# Reshaping a nanobody against a KEOPS complex subunit

The nanobody covers a largely helical surface that mixes hydrophobic and charged side chains. It belongs to the target, a KEOPS complex subunit from a Candidatus Bathyarchaeota archaeon.

Target sequence: MWSGGWRSLKKAEVEVKFVFSSRRKAETVYAALKPEVYAARSFKSKVQIRLEGRTLTMSFRAPTLSSLRASINSFCRWVSQLQEVLELAESGGR

Starting nanobody: EVQLVESGGGLVQAGGSLRLSCVASGIKSPPLLMAWYRQPPGNERDWVATIIKSNARDADSVKGRFTVSRDNAKNTLYLQMNSLEPEDTATYYCWDIENDIWGQGTLVTVSS

This is the structural model for those sequences.
């Protein structure tokens, strides 16, 4: 006998961590992402970033699973592009 | 060393257009990770747009009105600003994120 109502799904929340080969690389990615994180803030969805040494932690909150997935995919793609550019800059030398 | 020089600023009436340039010197190839920021009078610097290689992301406040592009042969980053509003009045800076170098800025004033 089950008669309980279906409760509204809670806001979904996920953390993603990226570990970089150097602190400088992590700091550069953080600097590039910070303004985009601020620009993406809304009542509906939030992205937060935190840097600890060589580890970048991104926290995602969204009202639905689909918007959460879209947010994660968008930012992770951007991080991958930043990583690629920084690898090219390192291999090109100074 | 690497230097960035912005130009193209000036006085323009609301609804008008301007094209800003950011010329990089002291480098062998154009920096791939660049951004535009602006500082309205009496306020902090606000992000306008970032470009990674050929892919750009821009702030909601300028979306559809501003376009970032680059000319690698000239080591130049551009900001095409259309449908300008008085709220776009600011000093515009380019930033080479890879090298952490800022330009000195170019002033844009939009009159109503």
């Amino acid at each position: 006998m089950w008669s309980g109502g279906w409760r509204s799904l809670k806001k979904a929340e996920v953390e993603v961590k990226f570990v970089f080969s150097s602190r400088r690389k992590a700091e550069t990615v953080y600097a590039a992402l910070k303004p985009e994180v601020y620009a993406a803030r809304s009542f509906k969805s939030k992205v937060q970033i935190r840097l600890e040494g060589r580890t970048l932690t991104m926290s995602f909150r969204a009202p639905t699973l689909s918007s959460l997935r879209a947010s994660i995919n968008s930012f992770c793609r951007w991080v991958s592009q930043l990583q690629e550019v920084l690898e090219l800059a390192e291999s090109g030398g100074r | 060393e690497v230097q960035l020089v912005e130009s193209g600023g000036g006085l323009v009436q609301a609804g008008g257009s301007l094209r800003l340039s950011c010329v990089a010197s002291g480098i062998k190839s154009p920096p791939l990770l660049m951004a535009w920021y602006r500082q309205p009078p009496g306020n902090e610097r606000d992000w306008v747009a970032t470009i990674i290689k050929s892919n750009a992301r821009d702030a909601d406040s300028v979306k559809g009105r501003f376009t970032v592009s680059r000319d690698n042969a000239k080591n130049t980053l551009y900001l095409q600003m259309n449908s300008l509003e008085p709220e776009d009045t600011a000093t515009y800076y380019c930033w080479d994120i890879e090298n952490d170098i800022w330009g000195q800025g170019t002033l844009v004033t939009v009159s109503s």

Numbering is sequential along each chain, rather than by an antibody scheme. All structures and effects on binding are a prediction model's presumably sensible guesses, not measurements. Each candidate modifies the best design so far and is compared with it.

## Arginine in place of Pro30, isoleucine in place of Glu98

Problem: What follows when the binder's CDR1 loop gains a charge and CDR3 loses one?

Solution: Predicted affinity rises, and both substitutions are kept. Glu98 only grazes the target, whereas Ile98 rests against target Leu86 and Ala89 and makes a backbone hydrogen bond to target Arg24. Position 30 makes no lasting contact either way. Matching a hydrophobic patch probably helps, though neither change is tested alone.

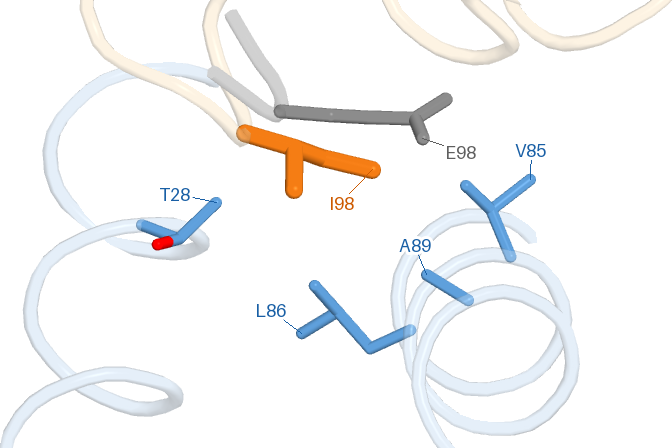
Isoleucine (orange) in place of Glu98 (gray), with target Val85, Leu86 and Ala89 (blue). Each close-up shows one of several predicted models, with close polar atoms joined by dashes; the text goes by what most predictions agree on, which may be fewer bonds.

## Isoleucine in place of Leu33, valine in place of Trp95

Problem: Do beta-branched side chains suit these CDR1 and CDR3 positions?

Solution: This candidate comes out behind in the prediction. Ile33 keeps target Leu82 and adds Val85, but Val95 loses tryptophan's faint touch on target Ala31. Binder Leu32 also leaves target Leu88. Either substitution could be responsible.

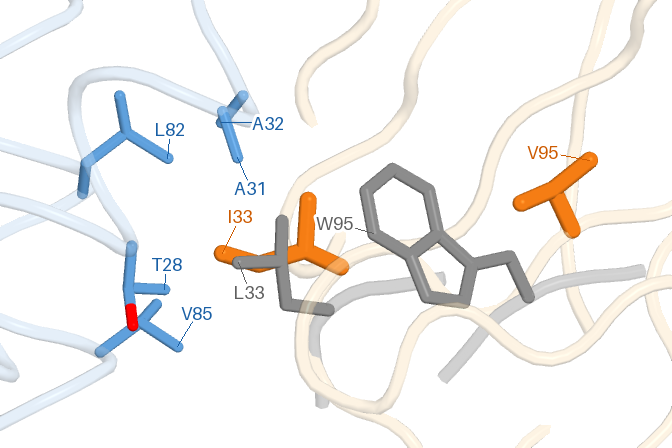
Isoleucine in place of Leu33 and valine in place of Trp95, with target Ala31, Leu82 and Val85.

## Arginine in place of Lys53, leucine in place of Ile97

Problem: How much do conservative changes in CDR2 and CDR3 matter?

Solution: The pair is superior by the score and carries forward. Like lysine, Arg53 forms a salt bridge with target Glu84 and lies against Val85. Leu97 retains target Ala32, adding Ala31 and a backbone hydrogen bond to Arg24. Branching farther from the backbone may fit these small alanines better.

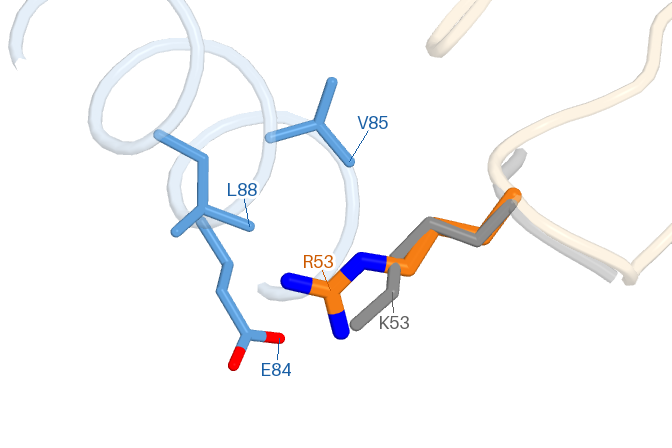
Arginine in place of Lys53, with target Glu84, Val85 and Leu88.

## Tyrosine in place of Leu97, phenylalanine in place of Ile98

Problem: How does CDR3 fare with two adjacent aromatic rings?

Solution: Predicted affinity falls sharply. Tyr97 still meets both target alanines but loses the backbone hydrogen bond, while Phe98 adds contact with target Arg24 and Glu90. The contacts hardly explain so large a drop; perhaps the rings fit awkwardly.

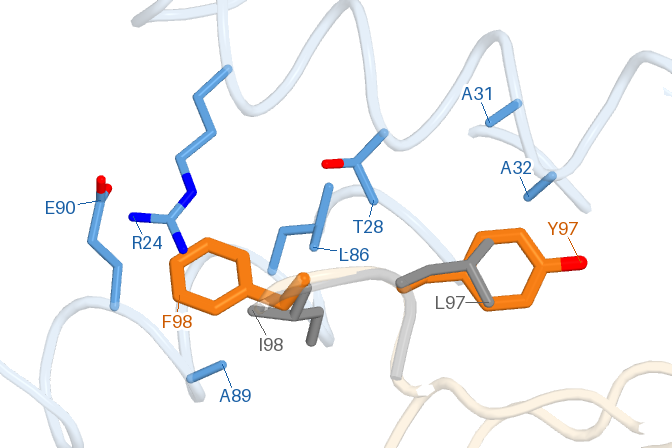
Tyrosine in place of Leu97 and phenylalanine in place of Ile98, with target Arg24, Ala32, Leu86 and Glu90.

## Phenylalanine in place of Leu33, glutamate in place of Asp100

Problem: What if a CDR1 hydrophobe and a CDR3 acid both grow?

Solution: The result is far inferior by the score, and the model cannot place the binder reliably. Beforehand, Leu33 sits against target Leu82 and Asp100 merely brushes target Arg24. Crowding at 33 is plausible but unproven.

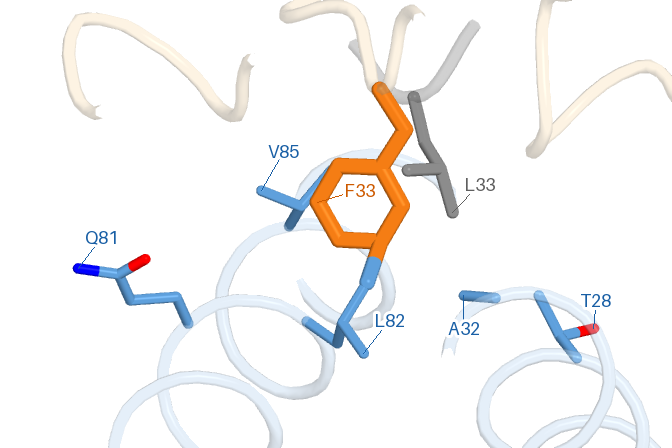
Phenylalanine in place of Leu33, with target Ala32, Leu82 and Val85.

## Asparagine in place of Asp100

Problem: Does this CDR3 charge matter?

Solution: Predicted affinity is about the same, so Asp100 stays. Acid and amide alike only skim target Arg24, suggesting that the charge contributes little.

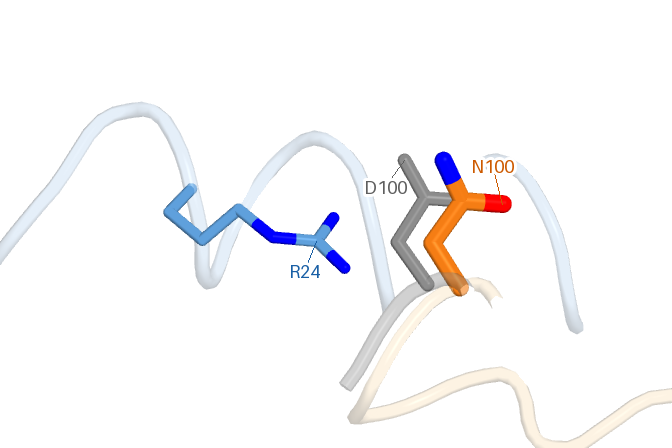
Asparagine in place of Asp100, with target Arg24.

## Tyrosine in place of Trp95, asparagine in place of Leu97

Problem: What does a more polar CDR3 do?

Solution: It comes out level in the prediction and is not kept. Both positions lose target Ala31, and the backbone hydrogen bonds to target Arg24 disappear. New hydrogen bonds, from binder Asn55 to target Gln81 and binder Arg57 to target Ser74, may compensate.

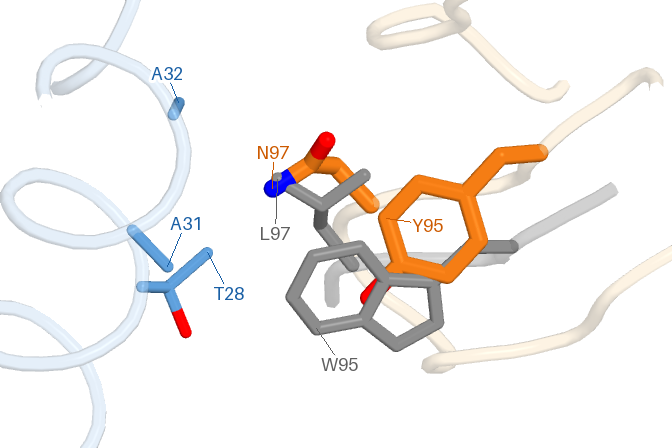
Tyrosine in place of Trp95 and asparagine in place of Leu97, with target Ala31 and Ala32.

## Valine in place of Ile52, leucine in place of Ile98

Problem: Are these CDR2 and CDR3 isoleucines interchangeable with close relatives?

Solution: The score barely moves, and the isoleucines stay. Val52 reaches the same target residues: Trp78, Gln81, Leu82 and Val85. Leu98 loses target Ala89, perhaps offset by hydrogen bonding between binder Arg57 and target Ser74.

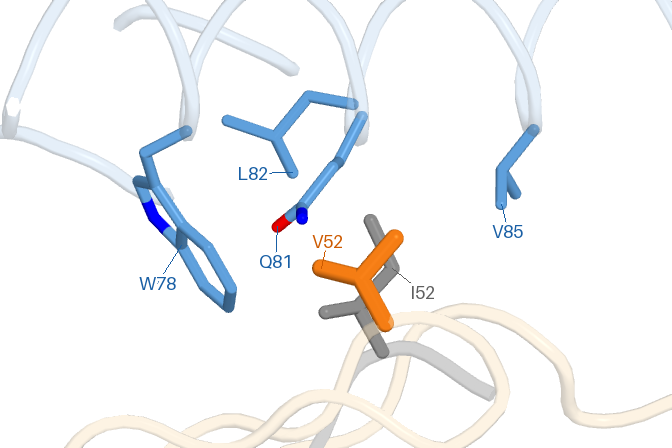
Valine in place of Ile52, with target Trp78, Gln81, Leu82 and Val85.

## Leucine in place of Arg57, methionine in place of Asp100

Problem: What happens when charges in CDR2 and CDR3 give way to hydrophobes?

Solution: This candidate lands far behind in the prediction, with no dependable binding arrangement. Leucine cannot reproduce Arg57's salt bridge with target Glu36. That seems the likelier cause, since position 100 tolerates losing its charge.

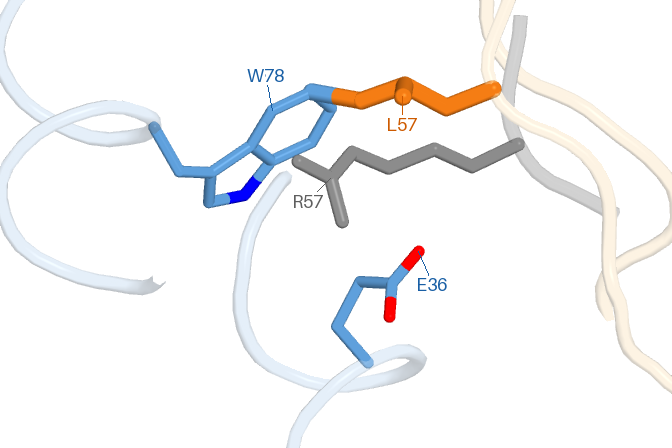
Leucine in place of Arg57, with target Glu36 and Trp78.

## Serine in place of Leu33, valine in place of Ile52

Problem: How do smaller side chains in CDR1 and CDR2 fare?

Solution: Predicted affinity falls steeply. Val52 preserves its contacts, but small, polar Ser33 loses target Leu82, and binder Leu97 lets go of target Arg24 and Ala31. Valine is tolerated in its earlier pairing, so suspicion rests on serine.

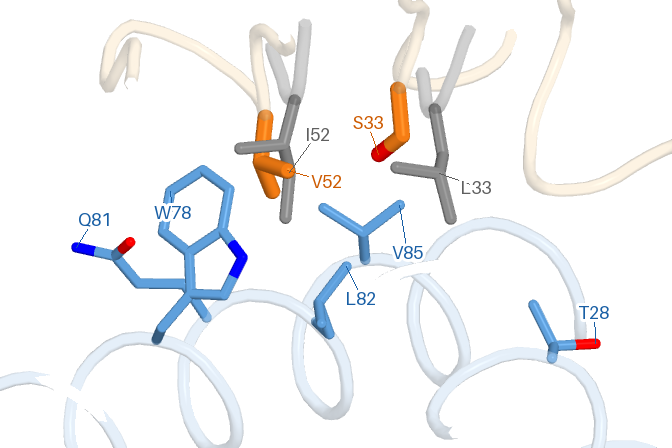
Serine in place of Leu33 and valine in place of Ile52, with target Trp78, Leu82 and Val85.

## Arginine in place of Leu32, valine in place of Thr50

Problem: What if CDR1 gains a charge while CDR2 loses a hydroxyl?

Solution: By the score this is far inferior, and no trustworthy complex emerges. Beforehand, Leu32 meets target Val85 and Thr50 lightly touches target Trp78. A charge may be unwelcome beside that valine, though the two effects cannot be separated.

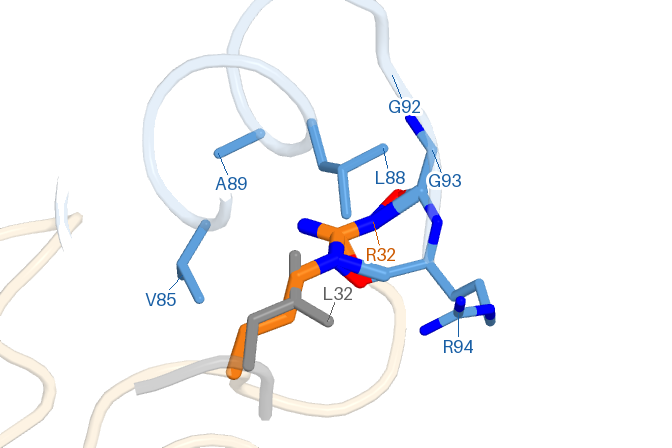
Arginine in place of Leu32, with target Val85, Leu88 and Ala89.

## Tryptophan in place of Asn55, lysine in place of Arg57

Problem: How does CDR2 respond to a large ring and a different positive group?

Solution: Predicted affinity falls. Trp55 makes fuller contact with target Gln81 than asparagine does. Lys57 keeps the salt bridge to target Glu36 but loses Trp78, so charge alone may not replace arginine's broad, flat tip.

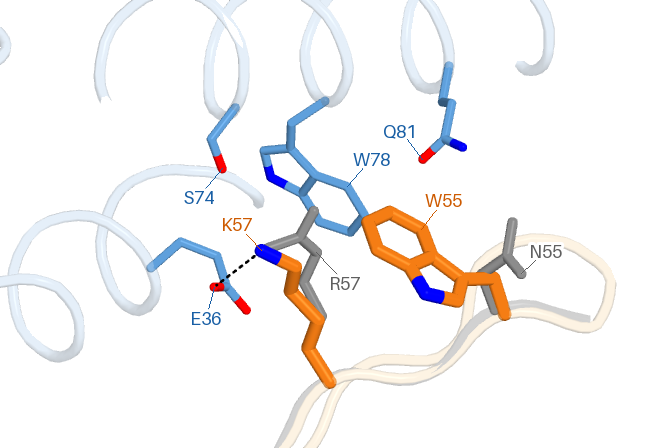
Tryptophan in place of Asn55 and lysine in place of Arg57, with target Glu36, Trp78 and Gln81.

## Isoleucine in place of Leu97, leucine in place of Ile98

Problem: Does the order of these CDR3 isomers matter?

Solution: The swap comes out behind in the prediction. Both backbone hydrogen bonds to target Arg24 vanish, position 97 loses target Ala31, and position 98 trades target Leu86 and Ala89 for Val85. Branching apparently influences how the loop sits.

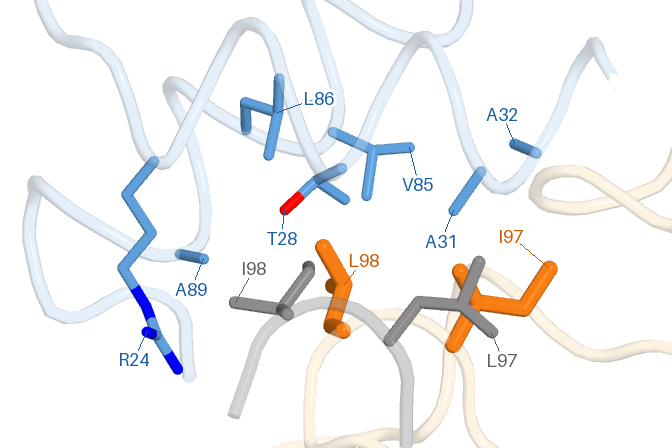
Isoleucine in place of Leu97 and leucine in place of Ile98, with target Arg24, Ala32, Val85 and Leu86.

## Asparagine in place of Lys28 and of Asp100

Problem: What comes of neutralizing one charge each in CDR1 and CDR3?

Solution: Predicted affinity holds steady, and neither substitution is kept. Position 28 has no stable target contact and position 100 remains marginal, which probably explains the indifference.

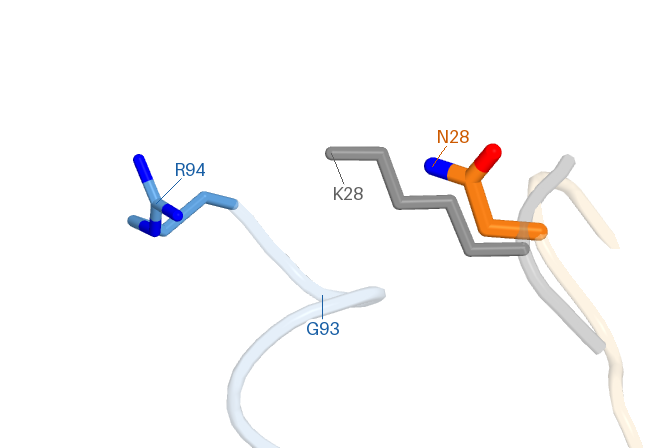
Asparagine in place of Lys28, with target Gly93 and Arg94.

## Glutamine in place of Asn99

Problem: What does a longer amide do in CDR3?

Solution: It roughly ties by the score, so Asn99 remains. Even with the extra carbon, the residue scarcely reaches target Arg24.

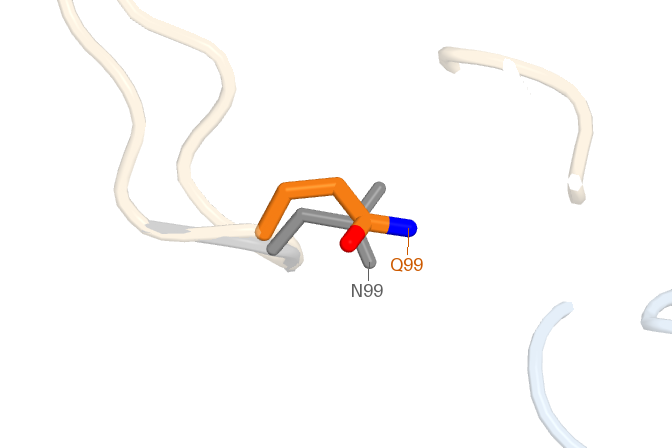
Glutamine in place of Asn99, with no target residue near enough to draw.

## Valine in place of Arg57, isoleucine in place of Leu97

Problem: Do beta-branched hydrophobes suit these CDR2 and CDR3 sites?

Solution: The prediction puts this candidate far behind. Val57 still touches target Glu36 and Trp78 but offers no salt bridge. CDR3 also loses target Ala31 and its hydrogen bonds to Arg24. Both sets of losses probably contribute.

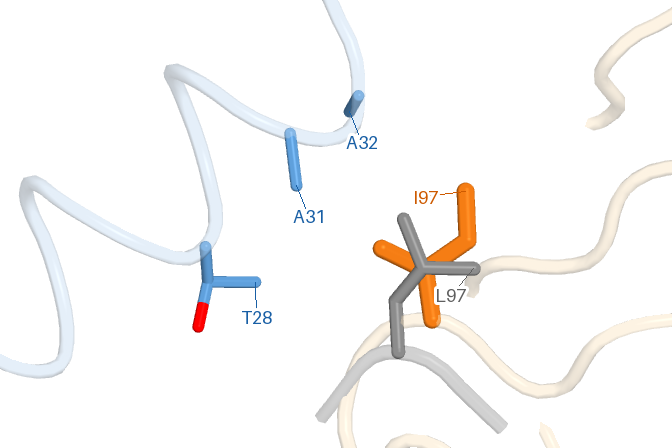
Isoleucine in place of Leu97, with target Thr28, Ala31 and Ala32.

## Arginine in place of Lys28, asparagine in place of Arg53

Problem: What if CDR1 gains an arginine and CDR2 gives one up?

Solution: Predicted affinity is essentially unchanged, and the best design so far stands. Position 28 stays out of steady contact, while Asn53 loses the salt bridge to target Glu84. That bridge appears dispensable, although binder Leu32 may compensate by reaching target Leu88.

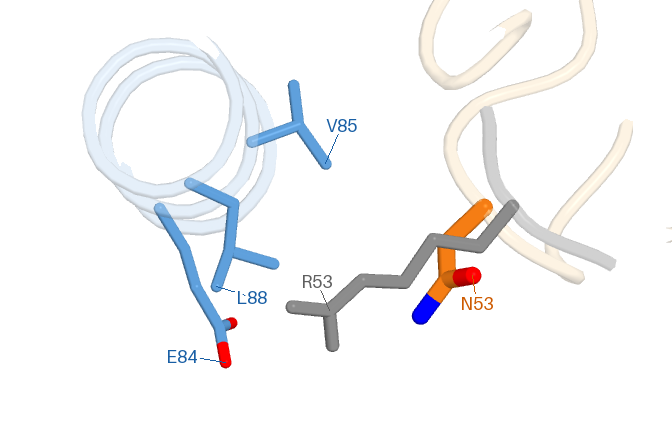
Asparagine in place of Arg53, with target Glu84, Val85 and Leu88.

## Alanine in place of Ile52

Problem: What happens when this CDR2 side chain shrinks to a methyl group?

Solution: Predicted affinity rises, and alanine is kept. Ala52 retains target Trp78 but gives up Gln81, Leu82 and Val85. Meanwhile, binder Leu32 and Arg53 reach target Leu88, and binder Asn55 hydrogen-bonds to target Gln81. Less bulk may let neighboring residues settle better, outweighing losses such as Leu97's hydrogen bond to target Arg24.

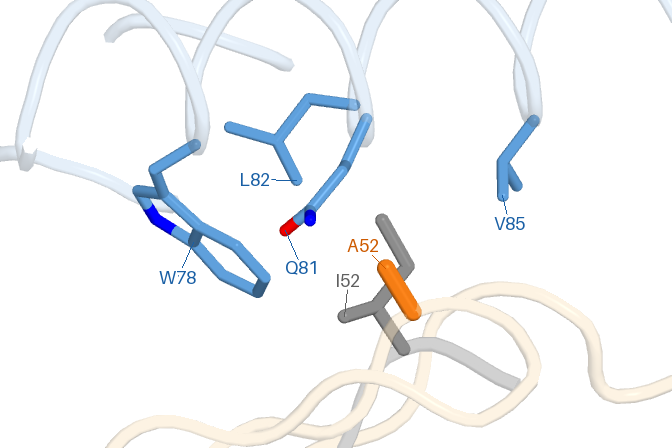
Alanine in place of Ile52, with target Trp78, Gln81, Leu82 and Val85.

## What the target wants

The best design overall carries Arg30, Ala52, Arg53, Leu97 and Ile98, and comes out far ahead of the start in the prediction, with a confidently modelled interface.

Final nanobody: EVQLVESGGGLVQAGGSLRLSCVASGIKSRPLLMAWYRQPPGNERDWVATIARSNARDADSVKGRFTVSRDNAKNTLYLQMNSLEPEDTATYYCWDLINDIWGQGTLVTVSS

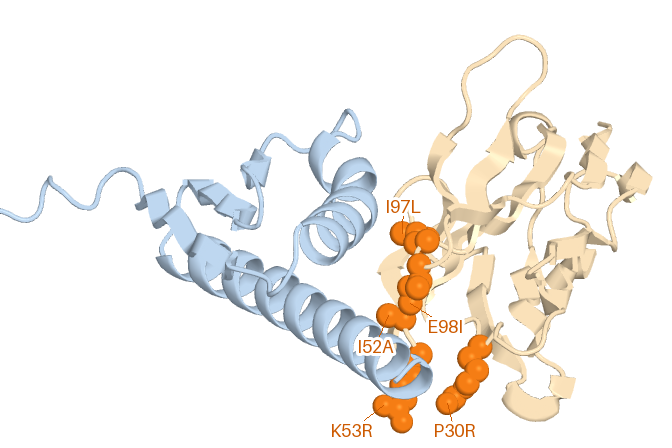
The final complex, with the target pale blue, the binder pale orange and the substituted side chains as orange spheres.

The predictions favor medium-sized aliphatic side chains in CDR1 and CDR3: Leu32 against target Leu88 and Ala89, Leu33 against target Leu82, Leu97 against target Ala32, and Ile98 against target Leu86 and Ala89, with a backbone hydrogen bond to target Arg24.

In CDR2, they favor a small residue at 52, joining binder Thr50 against target Trp78, and arginine at 57 to engage target Glu36, Ser74 and Trp78. Binder Asn55 supplies a hydrogen bond to target Gln81, and framework Trp47, never varied, covers target Pro35 and Glu36. Binder positions 28, 53, 99 and 100 appear more tolerant of polar alternatives.

The predictions disfavor candidates that put a charge at 32, replace Leu33 or Arg57, swap the side chains at 97 and 98, or make both aromatic. Each of these warnings comes from paired substitutions, so the blame on any single position remains an inference.